Interviewer: The site features a loop leucine, its greasy side chain surrounded by residues from both helices of a 74-residue minibinder. The target is the immunoglobulin domain-containing protein oig-1 from Caenorhabditis.

Target sequence: MFSELRILRDILLLCFLSVGINAKSSHIEDLDFTDHTNGSPKISRSSYFKQDFRLGYKLKLFCESSGNPRPQIVWYHRGVEVNPDHNRTIRFSIHGDTVSSHLEVDPTSIGDKGEYECVATNLKGSRVKKFLTDYQY

Starting binder: EEEFYQKPGESDEQYDARMLRFFMSMIKEAFRVRGQPDYKSSPALRAKYKRLKKRLKRAHKIYKKQVAEREAAQ

How do the two meet?

Designer: Every structure and outcome here is a computed prediction, not a measurement. That leucine, target L123, touches binder D16, L20, F23 and Y63. The binder's first helix also crosses the target strands bearing Q72, Y76 and V119, while its second lies along the target loop containing D30, L31 and F33. Each design is compared with the template, the best design so far, beginning with the starting binder.

Interviewer: In the first helix, binder K28 forms a salt bridge with target E81, and binder R32 grazes target G79. In which direction does K28D/R32K push binding?

Designer: Downward, in the prediction. Binder D28 hydrogen-bonds to target Y76 but puts a negative charge near E81, while K32 still grazes G79. The binder shifts, and its K53 loses packing against target D30. The charge reversal is the likelier cause, though the two mutations aren't separated.

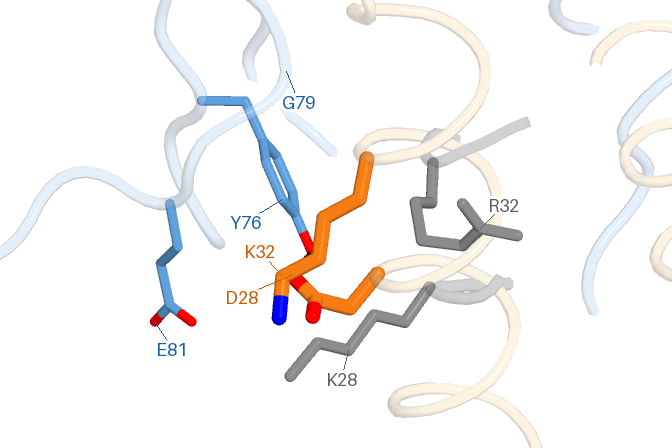
K28D/R32K near target Y76, G79 and E81, with old side chains in gray, new ones in orange and target residues in blue. In every panel, a dashed line is a polar contact in that particular model; the text goes by what most predictions agree on, which may be fewer bonds.

Interviewer: K28L alone replaces that partner of target E81 with a hydrophobic residue. Does it help, hurt or do nothing?

Designer: It is predicted to hurt badly, and the binder has no reliable placement. Leucine brings no repelling charge, so I infer that simply losing the salt bridge is costly.

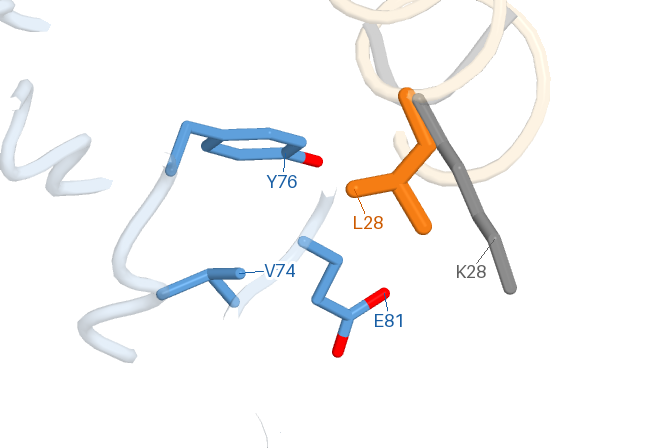
K28L laid onto the template's pose, near target V74, Y76 and E81.

Interviewer: Binder K53, in the second helix, rests against target D30 and L31 and pairs with the charge of D30. Is K53I worth pursuing?

Designer: No, it is expected to bind far worse, and its contacts are too uncertain to describe. A short, branched hydrophobic side chain probably can't replace a long, charged one beside this acidic loop.

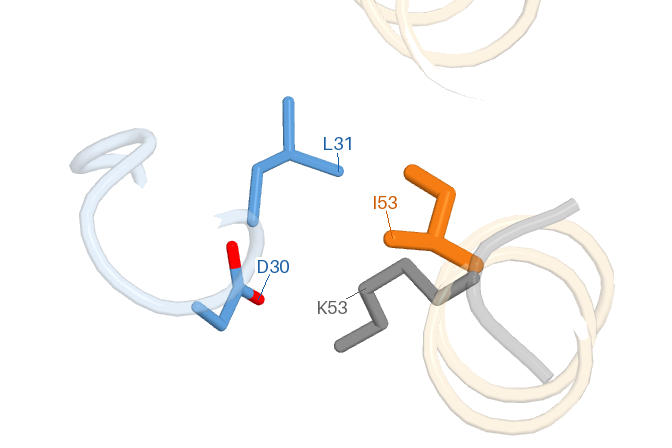
K53I laid onto the template's pose, beside target D30 and L31.

Interviewer: K28E/R34L changes the lysine facing target E81 and a first-helix arginine lying against target I28. How does it bind compared with the template?

Designer: Far more weakly, as modelled, with no dependable arrangement on the target. That fits the other designs lacking binder K28, so I can't tell what R34L contributes.

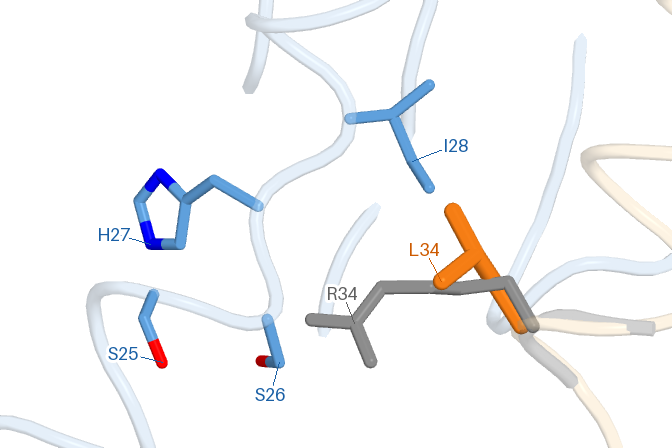
R34L, with the variant laid onto the template's pose, near target S25, S26, H27 and I28.

Interviewer: Binder M24, in the first helix, sits against the target strand residues Q72 and T121. Verdict on M24Q?

Designer: Neutral for predicted binding, so the template stays. Glutamine exchanges that packing for a hydrogen bond to target Q72. It is uncharged and about methionine's size, which may make this an even trade on a polar patch.

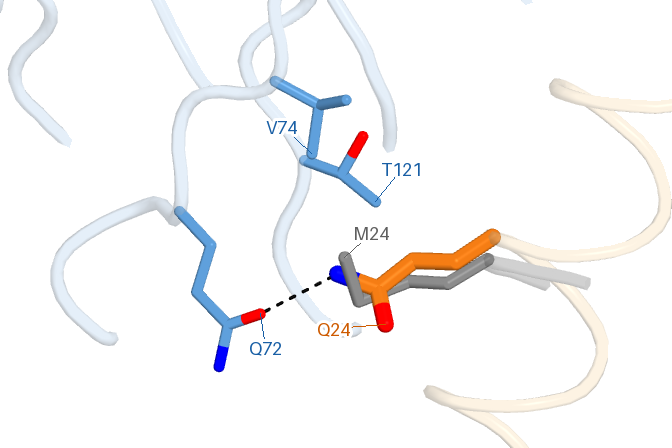
M24Q beside target Q72, V74 and T121.

Interviewer: One turn along, binder I27 only brushes target Y76, V119, T121 and S126. Would I27M be expected to raise or lower binding?

Designer: Lower it, most likely. Methionine reaches target L31 and F33, and the binder moves. Perhaps the longer chain gains those loop contacts at the expense of the overall fit. New hydrophobic contact doesn't guarantee a better design.

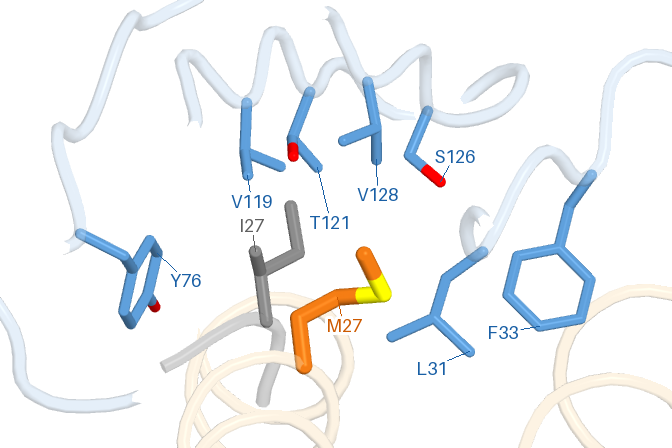
I27M among target L31, F33, Y76, V119, T121 and S126.

Interviewer: Binder L20, also in the first helix, nestles against target N122 and L123. Which way does L20E push binding?

Designer: Sharply downward, by prediction, leaving no trustworthy pose. The binder's leucine presumably helps cover target L123, whereas glutamate would have to give up water to sit against a side chain that can't satisfy its charge.

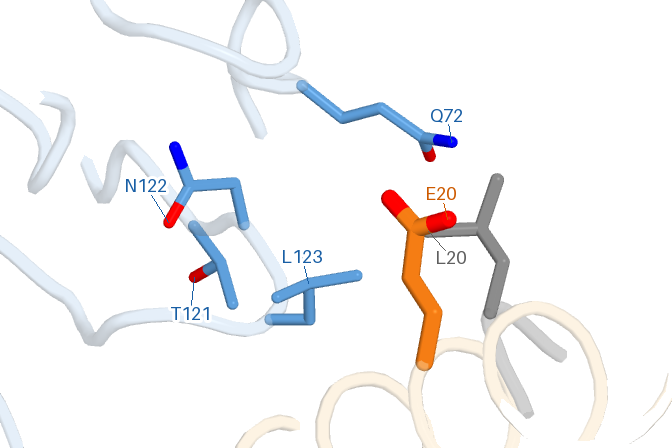
L20E near target Q72, T121, N122 and L123.

Interviewer: Binder K64, in the second helix, makes a salt bridge with target D35. How do you rate K64E?

Designer: Neutral in the model, and it isn't kept. The glutamate just skims target T37. Elsewhere, binder I27 gains contact with target F33, and binder K53 loses its packing against target D30. This salt bridge seems dispensable, unlike the one at binder position 28.

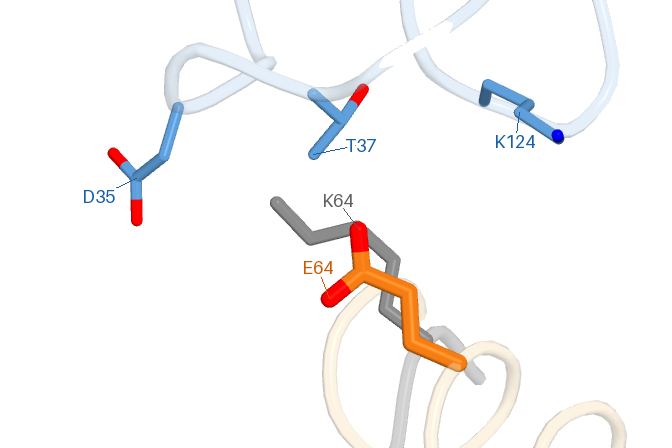
K64E with target D35, T37 and K124.

Interviewer: Binder A30, in the first helix, scarcely reaches target L31. Is A30L worth pursuing?

Designer: Yes, it is predicted to bind better, and it becomes the template. The leucine settles against target L31, binder I27 picks up target F33, and binder R34 gains a salt bridge with target E117. The larger side chain plausibly fills space beside a hydrophobic part of the loop and helps its neighbours engage.

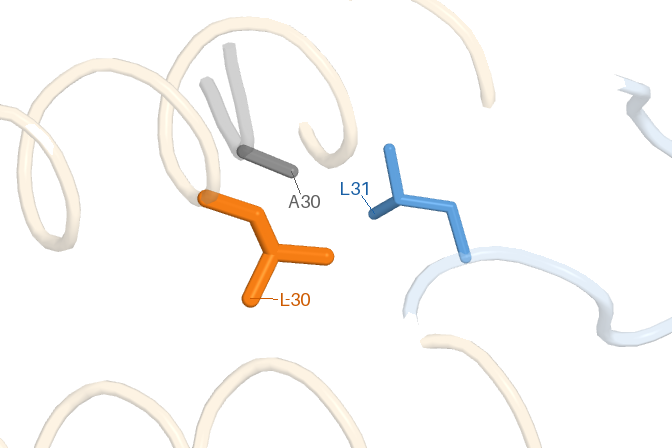
A30L beside target L31.

Interviewer: In this template, binder R34 forms salt bridges with target D30 and E117, while binder K40, in a loop, has no lasting target contact. How does R34E/K40P compare?

Designer: Its computed binding is weaker. Binder E34 only brushes target H27, and P40 makes no steady contact. The pose moves: binder I27 loses target F33, and binder L30 and F31 lose target L31, although binder F31 and L56 gain target I28 and L31 respectively. Reversing a charge beside acidic partners is a plausible cause, but proline could also alter the binder's loop.

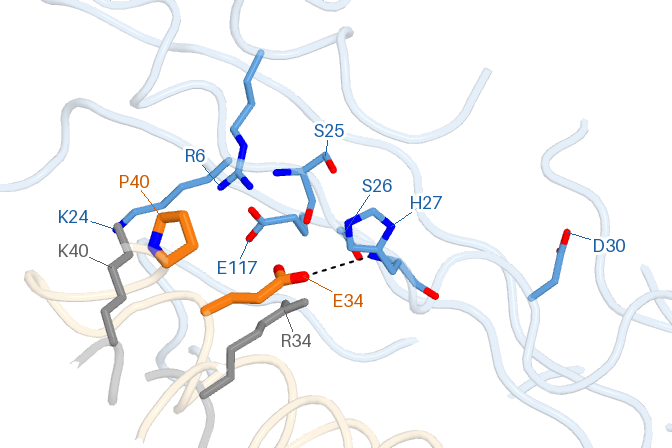
R34E/K40P with target residues including H27, D30 and E117.

Interviewer: Binder E1 and Q36 lie outside the helices, and neither holds a contact with the target. Verdict on E1D/Q36N?

Designer: Beneficial, the prediction says, so both join A30L in the template. Neither new residue engages the target. Elsewhere, binder F31 gains target I28, binder R34 trades its bridge to target E117 for packing against H27, and binder Y49 hydrogen-bonds to that histidine's backbone. The contacts don't explain how these mutations help, or which one matters.

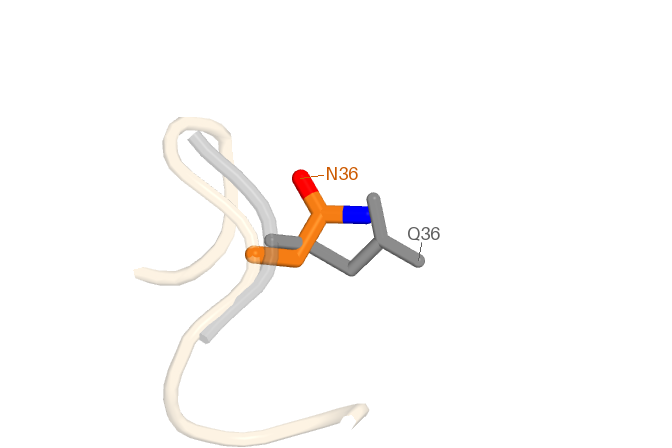
Q36N, with the old binder laid onto the new pose and no target residue close enough to draw.

Interviewer: Binder L20 covers target N122 and L123, and binder M24 covers target Q72 and T121. Would L20T/M24G be expected to raise or lower binding?

Designer: Lower it greatly, with no convincing placement. Both mutations remove hydrophobic surface, and glycine tends to destabilize a helix. Either or both could be responsible.

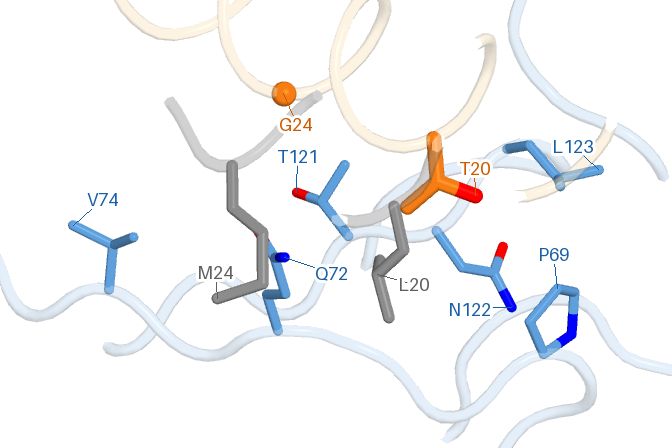
L20T/M24G near target Q72, T121, N122 and L123.

Interviewer: Binder K53 has no persistent target contact in the current template. In which direction does K53M push binding?

Designer: Steeply downward in the model, which can't place the binder with any certainty. The template's contacts don't account for that. Still, methionine is unbranched and nearly lysine's length, yet it suffers as isoleucine does, so the positive charge near the target's acidic loop may be what counts.

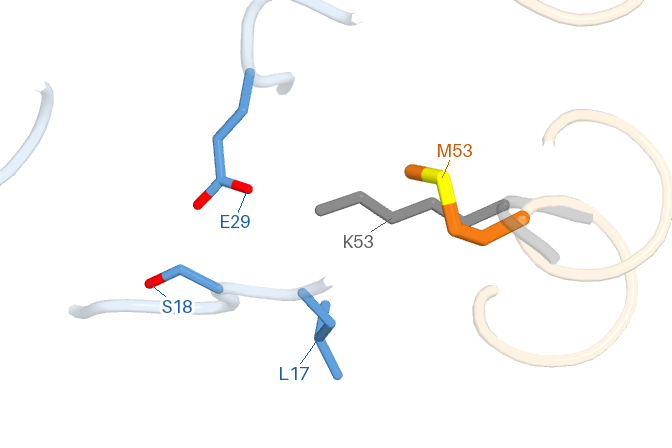
K53M laid onto the template's pose, with target L17, S18 and E29.

Interviewer: Binder H60, in the second helix, hydrogen-bonds to the backbone of target L123 and leans on K124. Does H60Y help, hurt or make no difference?

Designer: It hurts predicted binding. Tyrosine bonds to the backbone of target N122 instead and lies against G125. The binder shifts, and its R34 and Y49 lose their contacts with target H27. The longer side chain may not fit this loop without displacing the rest.

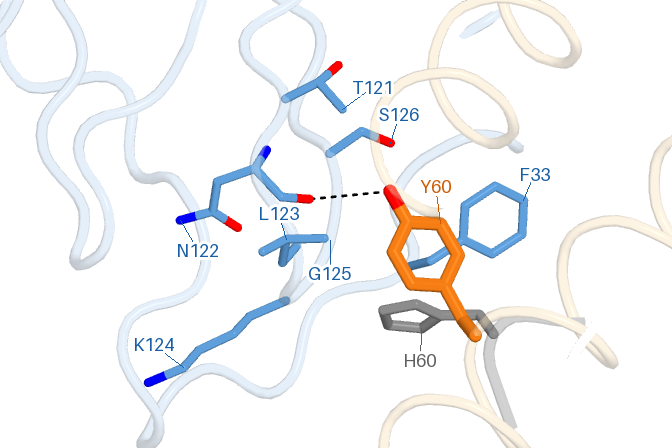
H60Y beside target F33, N122, L123, K124 and G125.

Interviewer: Back to binder M24, against target Q72 and T121. Is M24R worth pursuing?

Designer: No, its modelled binding is far worse. Arginine hydrogen-bonds to target Q72, while binder F31 loses target I28 and binder Y49 loses its bond to target H27. Glutamine bonds to the same partner without penalty in the starting binder, so I suspect arginine's size or charge.

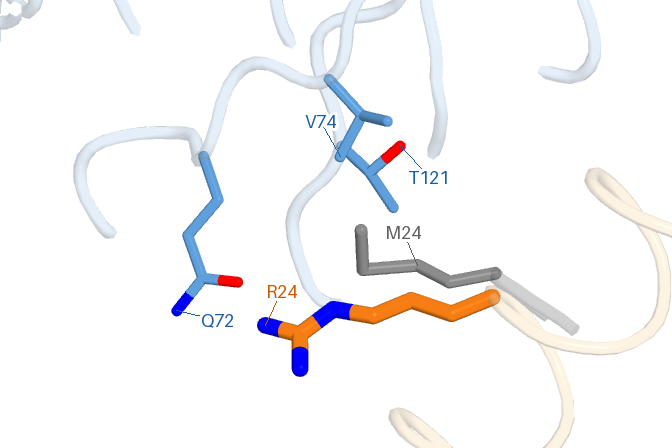
M24R beside target Q72, V74 and T121.

Interviewer: Binder Y63, in the second helix, lies against target L123. How does Y63W bind compared with the template?

Designer: About the same, by prediction, so tyrosine stays. Tryptophan also covers target L123, though binder Y49 loses its bond to target H27. Either aromatic side chain apparently offers the leucine enough surface.

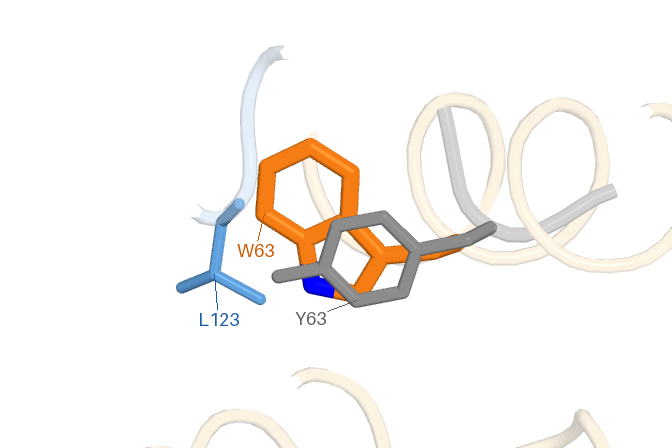
Y63W beside target L123.

Interviewer: Binder F31, in the first helix, contacts target I28, Y76, G79, E117 and V119. Verdict on F31A?

Designer: Beneficial in the prediction, and it enters the template. Alanine sits against target L31, Y76 and G79. Binder I27 now fits against target Y76, V119 and T121, although binder R34 and Y49 let go of target H27. My inference is that the bulky ring holds the helix off the strands, and alanine lets it settle closer.

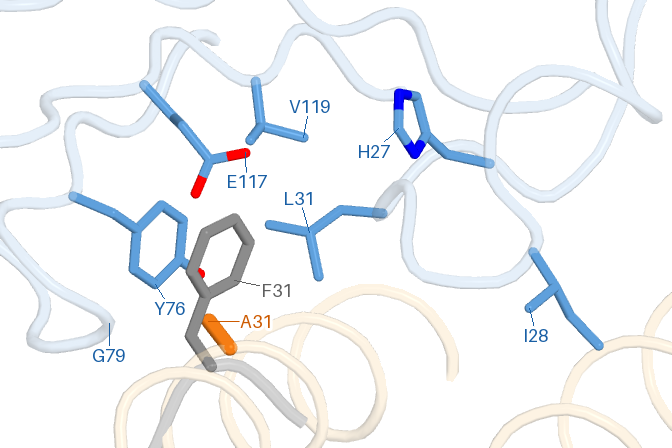
F31A among target I28, L31, Y76, G79, E117 and V119.

Interviewer: Which design is best overall?

Designer: The one carrying E1D/A30L/F31A/Q36N. It is predicted to bind far better than the starting binder, and its interface is modelled with confidence.

Its sequence: DEEFYQKPGESDEQYDARMLRFFMSMIKELARVRGNPDYKSSPALRAKYKRLKKRLKRAHKIYKKQVAEREAAQ

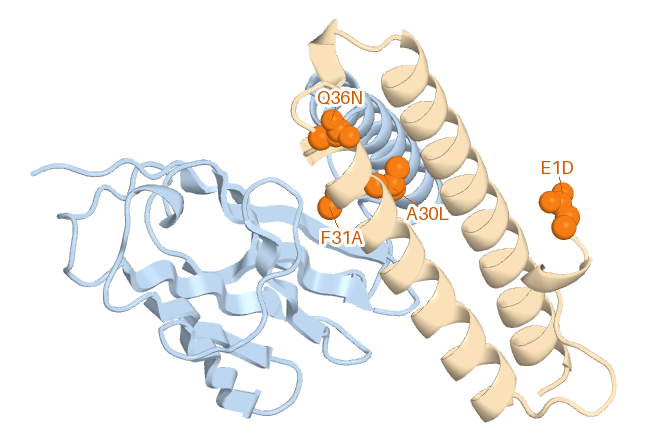
The whole final complex, with the target pale blue, the binder pale orange and side chains that differ from the start as orange spheres.

Interviewer: What does this target want from a binder?

Designer: The predictions favor hydrophobic cover for target L123, supplied by binder L20, F23 and an aromatic residue at 63, with histidine preferred over tyrosine at 60. Binder I27 spans the target's strands and its loop residues L31 and F33, and alanine at binder position 31 seems to give it room. Leucine is favored over alanine at binder position 30, though that comparison comes with F31 present, and L30 isn't among the final design's main contacts. Position 24 accepts methionine or glutamine.

They also favor positive charges facing the target's acidic regions. In the final model, binder K28 pairs with target E81, and binder K53 hydrogen-bonds to the backbone of target I28, D30 and D32. Binder R34 pairs with target E117, although no design tests it alone. The charge at binder position 64 appears to matter little.

On the binder, the predictions argue against removing the lysine at 28 or 53, placing glutamate at 20 or arginine at 24, shrinking 20 and 24 together, or crowding the interface with methionine at 27 or phenylalanine at 31.